# Varying a nanobody against a bacterial MPN domain-containing protein

The surface this nanobody covers on its target, a bacterial MPN domain-containing protein, is made of several β-strands, their neighbouring loops and a short helix near the C-terminus. Nonpolar side chains line the strands, with acidic and basic ones around them.

Target sequence: MDTANALIERQIISIGTLNASLVHPREVFEPAIALRAAGIIAAHNHPSGNVEPSQDDLAITKRLAEAGKIMGIGLTDHVILGKNEFLSFKNKGLI

Starting nanobody: QVQLQESGGGLVQAGGSLRLSCAASGRSVSEYAMGWFRQAPGKEREFVAAILGRTGITKYVDSVKGRFTISRDNSKNTVYLEMNSLKPEDTAVYYCGATPESARVRLDAGGFDYWGQGTQVTVSS

Co-folded model of the target and the binder:
């Protein structure tokens, strides 16, 4: 992150391991609101190491994108971290 | 096409620190997934750390977590590897690699398209 005199453009939010039905926008966006960030990047791990998006990943991504649009804190990407690879929702065209 | 040049290698005592630099030209590092790899004699080039160009998200091989830090400075078009608490098994030629950010980025040598010439790191016991 930048030094004390820099504006925060994007806050990386780690969602942790998968349970997308328990992930709520108010908790995901709380750090970005507190820091007055212009956007967020969501990241989470798949314990299997496979980066293929689940249906829950797709659903929570849509919900976070919609919530961010309303609040003016855009979801700029969602990245799945696997054992030996990354998958970017933005670059895959899912956002 | 992006061109990469590593620097900062050298001889260091176990427990010591080094900072490697990877200066890029031709294209911005923010357009790429950037990575550090290393190759010891007789071994394959292995993944050490990566940083995604658009997001800045990082990943490390388990053996270096907590000791190595990858970072970048877009204004200098340079990626760094800060190596602390060095061990003799960290001895290798370190390479900077780059691949255009796609939807899926593999973190092995086969997943990267562009390479520097390498810089030697030697850790004595």
């Amino acid at each position: 992150m930048d030094t004390a005199n820099a504006l925060i453009e994007r806050q990386i939010i780690s969602i942790g391991t998968l349970n997308a039905s328990l992930v709520h926008p108010r908790e995901v966006f709380e750090p970005a609101i507190a820091l007055r960030a212009a956007g967020i990047i969501a990241a989470h791990n798949h314990p299997s190491g496979n980066v293929e998006p689940s249906q829950d990943d797709l659903a929570i991504t849509k919900r976070l994108a919609e919530a961010g649009k309303i609040m003016g804190i855009g979801l700029t990407d969602h990245v799945i971290l696997g054992k030996n690879e990354f998958l970017s929702f933005k670059n895959k065209g899912l956002i | 096409q992006v061109q990469l040049q590593e620097s900062g290698g050298g001889l260091v005592q176990a427990g010591g620190s080094l900072r490697l630099s990877c200066a890029a030209s031709g294209r911005s590092v923010s357009e790429y997934a950037m990575g550090w790899f290393r190759q010891a004699p007789g071994k394959e080039r292995e993944f050490v750390a990566a940083i995604l160009g658009r997001t800045g998200i990082t990943k490390y091989v388990d053996s270096v977590k907590g000791r190595f830090t990858i970072s970048r400075d877009n204004s200098k078009n340079t990626v760094y590897l800060e190596m602390n608490s060095l061990k003799p098994e960290d001895t290798a030629v370190y390479y900077c690699g780059a691949t255009p950010e796609s939807a899926r980025v593999r973190l092995d040598a086969g997943g990267f398209d562009y390479w520097g010439q390498g810089t030697q790191v030697t850790v004595s016991s």

Residues are numbered sequentially along each chain, without an antibody numbering scheme. At the start, the nanobody's CDR2 lies over target I41, D77, V79 and F86, while its CDR3 makes backbone hydrogen bonds with target N84, F86 and S88.

Each mutant is built from and compared with the parent, the best design up to that point. All structures and effects here come from computation, and none was measured in an experiment.

## 1. A103T and R106N

With A103T and R106N in CDR3, the mutant comes out behind in the prediction. The parent's A103 pairs its backbone with target S88 and rests against N91 and K92, whereas its R106 only grazes target N84 and E85. The mutant cannot be placed reliably, so its contacts are unknown. A branched threonine may crowd the alanine's site, but either replacement could be responsible.

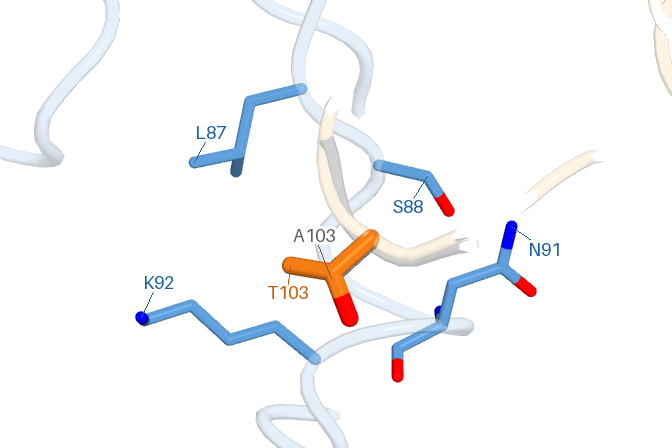
A103T beside target S88, N91 and K92, with the old side chain gray, the new one orange and the target's residues blue. In every panel, a dashed line is a polar contact in that particular model; a bond that most other predictions lack is treated as absent in the text.

## 2. L52F and R54D

The predicted effect of L52F and R54D, both in CDR2, is negative. In the parent, L52 leans on target F86, and R54 forms a salt bridge with target D77 and hydrogen bonds with S88 and R10. No dependable pose emerges for the mutant. Aspartate would bring a negative charge toward target D77, and phenylalanine needs more room than leucine, so both are plausible causes.

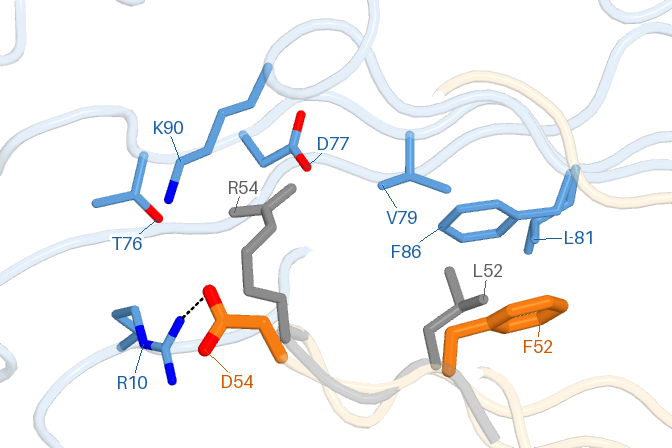
L52F and R54D with target R10, D77, F86 and K90.

## 3. L107V

L107V, in CDR3, is expected to help. Valine keeps leucine's backbone hydrogen bond to target N84 and its packing against N84 and F86, but no longer reaches E85. Elsewhere, binder K59 gains a hydrogen bond to the backbone of target K83, and binder R104 loses touch with target V51. The contacts give no obvious reason for the gain, although valine's preference for extended backbones may suit this strand-like stretch. This mutant becomes the parent.

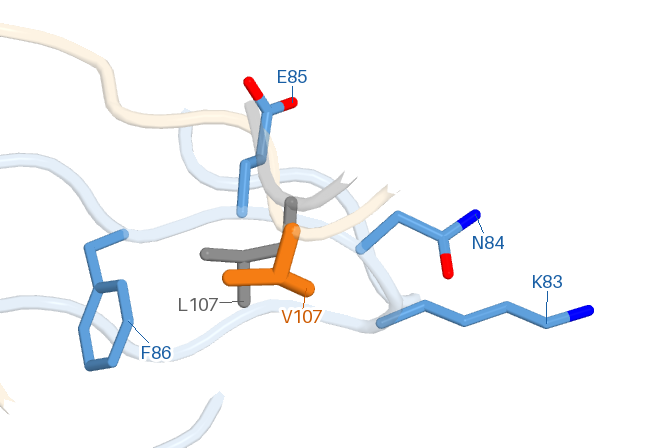
L107V next to target N84, E85 and F86.

## 4. T55S and I57R

Together, T55S and I57R are predicted to be strongly deleterious. In the parent's CDR2, T55 touches target I41, and I57 sits in a hydrophobic patch formed by target I12, V79, L81 and F86. The mutant's position on the target is uncertain. Burying arginine's charge in that patch is the likelier problem, though serine's lack of a methyl group may contribute.

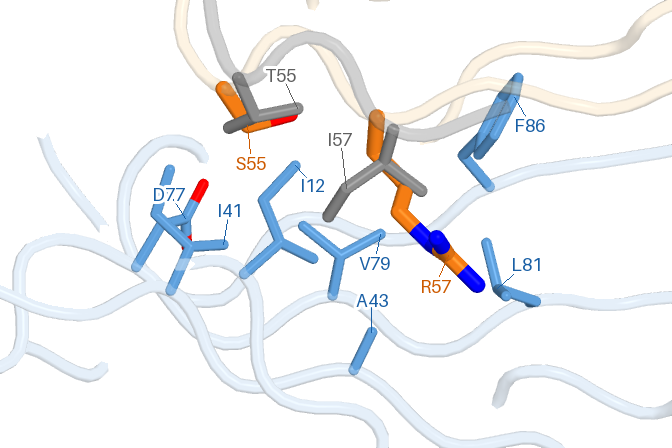
T55S and I57R with target I12, I41, V79, L81 and F86.

## 5. R54Y

R54Y is predicted to be neutral. Tyrosine gives up the salt bridge to target D77 and the hydrogen bond to S88, but keeps the backbone hydrogen bond to R10 and lies against R10 and K90. It also removes a positive charge from beside target R10, so gains and losses may cancel. The parent keeps its arginine.

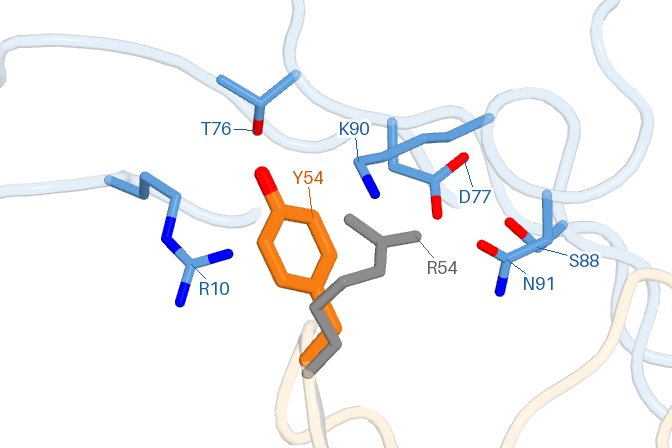
R54Y among target R10, D77, S88 and K90.

## 6. R104S

R104S, in CDR3, is expected to hurt. Arginine forms salt bridges with target E52 and E85 and covers L87, at the price of lying near the positive K92. Serine hydrogen-bonds to E85 and still touches L87, but loses both salt bridges. It is probably too short to span this site.

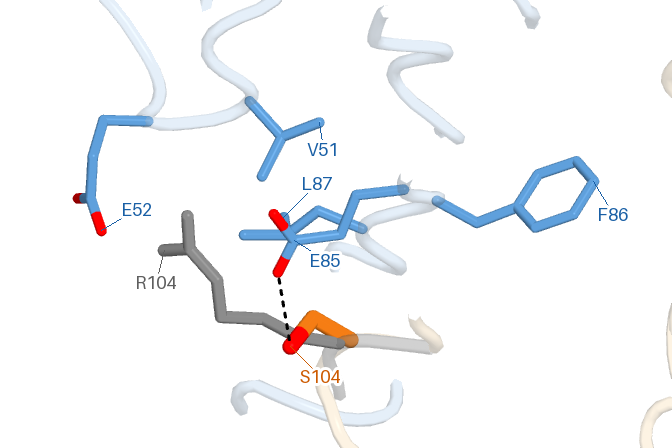
R104S with target E52, E85 and L87.

## 7. R104Y

With R104Y, the mutant comes out ahead in the prediction. Tyrosine nestles against target V51, E52, L87 and K92, and hydrogen-bonds to E52 and K92. It gives up the salt bridges, as serine does, but its ring fills the space. A large, uncharged side chain with a polar tip seems to suit a site that mixes nonpolar surface with both charges. Y104 is carried forward.

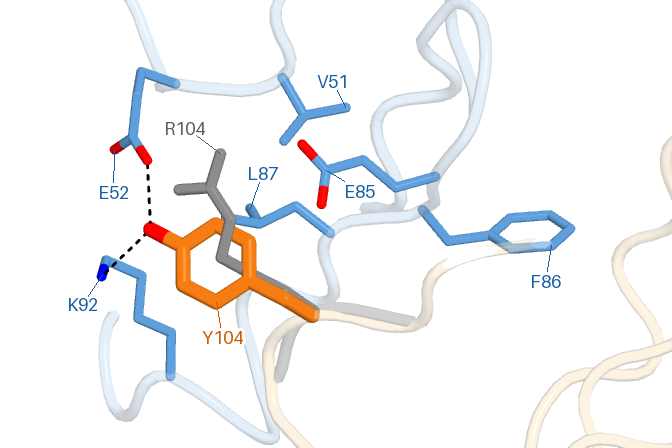
R104Y with target V51, E52, L87 and K92.

## 8. G56P

G56P, in CDR2, has a strongly negative predicted effect. Glycine just brushes target I12, and proline adds only a faint contact with I41. Nearby, binder R54 loses its bonds to target R10, D77 and S88, and new packing by binder L52 and R106 does not compensate. Proline restricts the backbone where glycine leaves it free, so it probably distorts the loop.

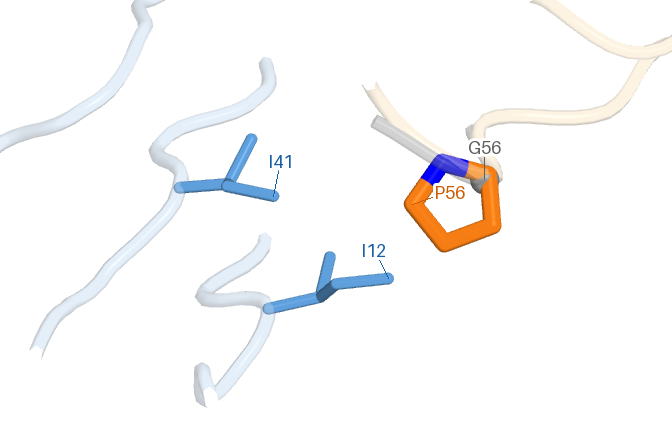
G56P near target I12 and I41.

## 9. L52N and Y104H

Combining L52N with Y104H puts the mutant far behind in the prediction, with no trustworthy pose. Asparagine brings a polar amide to the spot where leucine meets target F86. Histidine is shorter than tyrosine and may fail to reach target E52 and K92. The two effects cannot be separated.

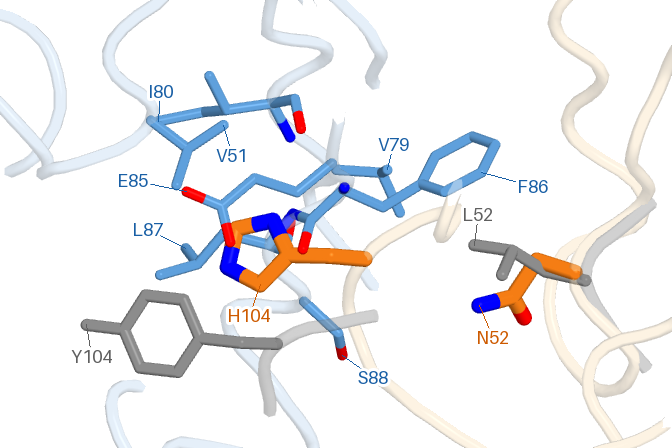
L52N and Y104H laid onto the parent's pose, with target V51, V79, F86 and L87.

## 10. A103Y and Y104F

A103Y with Y104F is expected to hurt badly. The model finds no convincing placement, so any explanation rests on the parent. There, A103 lies against target N91 and K92, where a ring might disturb its backbone bond to S88. Phenylalanine lacks the hydroxyl that lets Y104 make side-chain hydrogen bonds. Both mutants that enlarge position 103 fall behind, but each carries a second replacement.

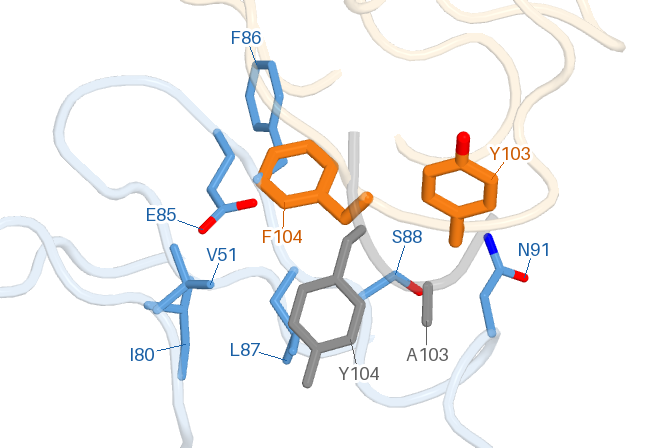
A103Y and Y104F laid onto the parent's pose, with target V51, L87, S88 and N91.

## 11. T55V and T58M

For T55V and T58M in CDR2, the predicted effect is strongly negative. The parent's T55 rests on target I41 and D77, while its T58 hardly reaches target L81 and F86. The mutant has no reliable pose, and these contacts do not explain why. Valine closely matches threonine in shape, which casts some suspicion on the longer methionine, but neither is tested alone.

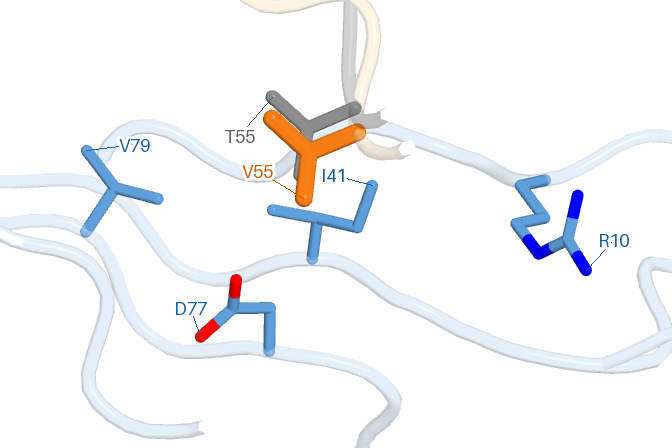
T55V with target I41, D77 and V79.

## 12. A50K

A50K, at the start of CDR2, is predicted to be highly deleterious. Alanine makes only glancing contact with target F86, and with lysine the complex can no longer be modelled with confidence. A long, charged side chain probably finds neither room nor a partner beside that ring. Even a residue with little contact may need to stay small.

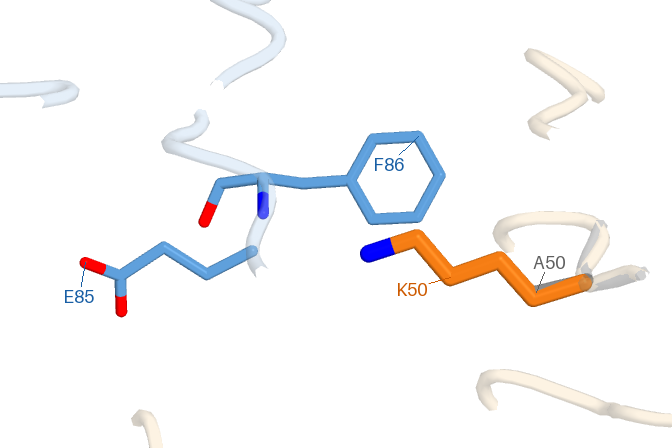
A50K laid onto the parent's pose, near target E85 and F86.

## 13. V29I and K59M

The pair V29I and K59M is predicted to be beneficial. Position 29, in CDR1, has no lasting target contact with either side chain. At position 59, methionine gives up lysine's hydrogen bonds to the backbone of target G82 and K83, and lies against L81 as well as F86. Binder Y104 and R106 also gain contact with target E85. Wider cover of the hydrophobic patch is a plausible cause, though V29I may act indirectly. Both replacements enter the parent.

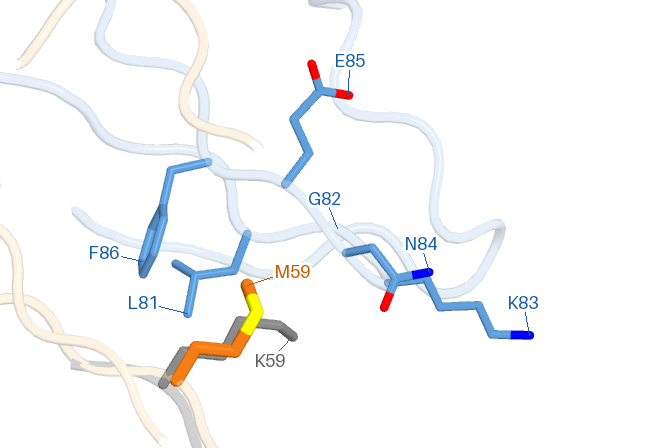
K59M with target L81, G82, K83 and F86.

## 14. G53V and T55I

G53V and T55I, both in CDR2, have a positive predicted effect. Position 53 makes no steady target contact before or after. Isoleucine at 55 meets target I41 and D77, as threonine does, but offers more nonpolar surface. Binder E101 gains a hydrogen bond to target N91 while lying near the like-charged D77, and binder R54 loses its packing against target D77 and K90. Closer packing or a reshaped loop could explain the gain, and both replacements are kept.

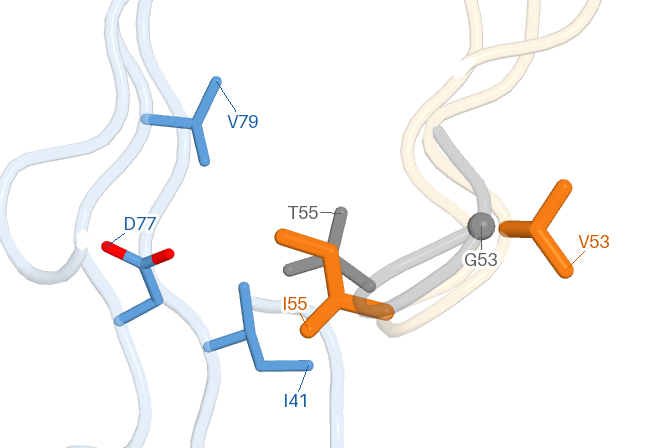
G53V and T55I with target I41, D77 and V79.

## 15. P100R and D108R

With P100R and D108R, the prediction is essentially unchanged. Neither CDR3 position holds a steady contact with the target, and the arginines create none. The added positive charge apparently finds no partner, and the parent stays.

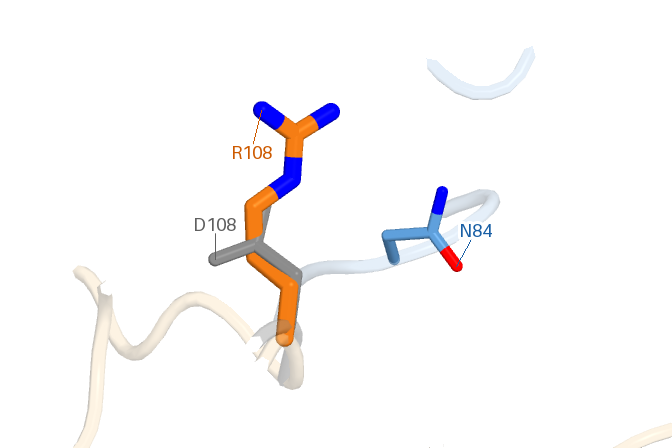
D108R near target N84.

## 16. A109P

A109P is expected to make little difference and is not kept. This CDR3 position stays clear of the target as either alanine or proline. Unlike position 56, it seems able to accept proline's rigid backbone.

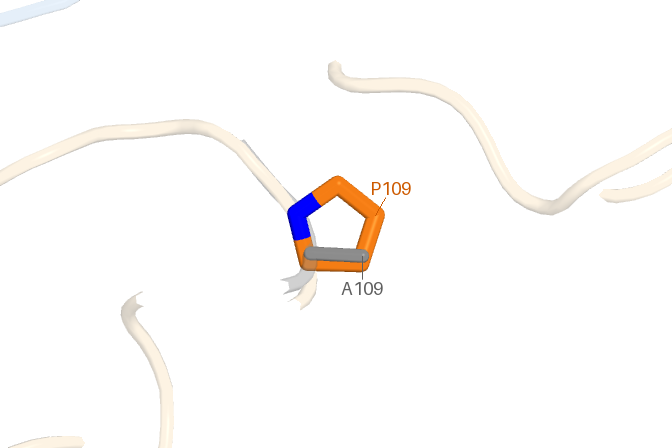
A109P, with no target residue close enough to be drawn.

## 17. I57L and V107Y

The mutant carrying I57L and V107Y comes out far behind in the prediction. Isoleucine at 57 touches target I12, I41, V79, L81 and F86, whereas leucine retains only V79. Tyrosine at 107 keeps the backbone bond to target N84 and adds hydrogen bonds to the backbone of G82 and K83, but leaves F86. Binder A50 and L52 also lose contact with target F86 and V79, respectively. Either replacement could drive this retreat from the hydrophobic patch, which the new polar bonds apparently cannot offset.

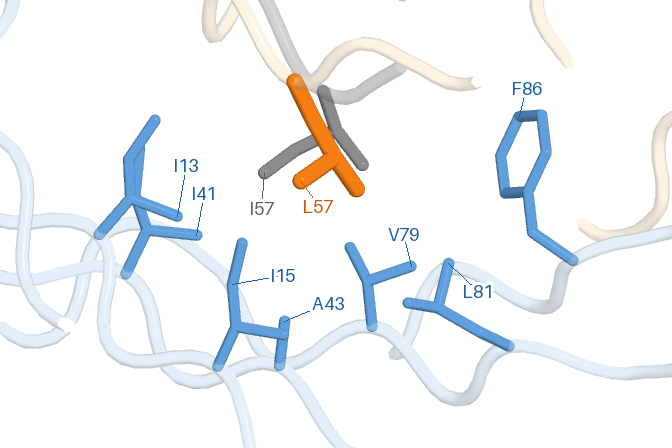
I57L with target I41, V79, L81 and F86.

## 18. G111A

The predicted effect of G111A, in CDR3, is negligible. Neither glycine nor alanine engages the target steadily, and a new contact between binder M59 and target N84 brings no evident advantage. The parent retains glycine.

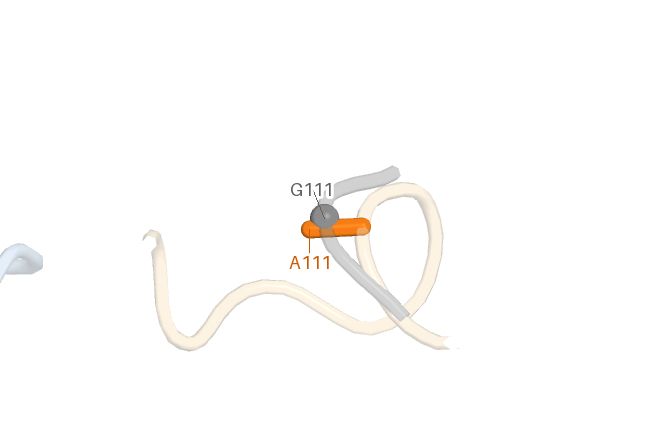
G111A, with no target residue near enough to show.

## 19. I55R and S102T

I55R together with S102T is predicted to be deleterious. Arginine at 55 still touches target I41, and adds a salt bridge to D77 and hydrogen bonds to S88 and N91. However, binder R54 loses its own salt bridge to D77, and binder E101 loses its bond to N91. Threonine at 102 preserves serine's backbone hydrogen bond to target N91. The new arginine seems mostly to take over its neighbours' partners, although a cost from S102T cannot be excluded. Neither replacement is kept.

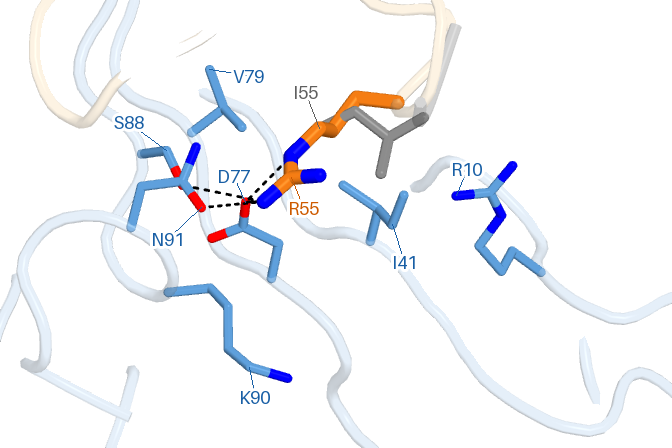
I55R with target I41, D77, S88 and N91.

## The resulting design and what the target favors

The best design is the mutant from step 14, which carries V29I, G53V, T55I, K59M, R104Y and L107V. It comes out far ahead of the starting nanobody in the prediction, and its interface is modelled with confidence.

Final nanobody: QVQLQESGGGLVQAGGSLRLSCAASGRSISEYAMGWFRQAPGKEREFVAAILVRIGITMYVDSVKGRFTISRDNSKNTVYLEMNSLKPEDTAVYYCGATPESAYVRVDAGGFDYWGQGTQVTVSS

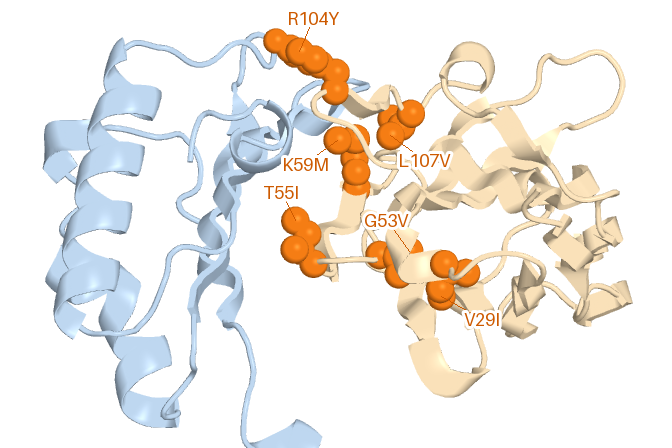
The whole final complex, with the target pale blue, the binder pale orange and the side chains that differ from the start as orange spheres.

The predictions favor nonpolar cover for the target patch formed by I12, I41, V79, L81 and F86. Binder I57 lies at its centre, surrounded by a small A50 and the hydrophobic L52, I55 and M59, although I55 and M59 are supported only as parts of double mutants. At the patch's polar rim, binder position 54 accepts either arginine or tyrosine.

In CDR3, the predictions favor keeping the backbone of binder positions 103, 105 and 107 paired with target S88, F86 and N84. Compact side chains suit this stretch, with alanine at 103 and valine at 105 and 107. The exception is position 104, where tyrosine is preferred for covering target V51 and L87 while hydrogen-bonding to E52 and K92.

The clearest things to avoid in the binder are lysine at 50, proline at 56 and serine at 104. Double mutants also suggest caution over polar or charged residues at 52 and 57, an acid at 54 and bulk at 103. The replacements tried at 100, 108, 109 and 111, away from the interface, offer no predicted gain.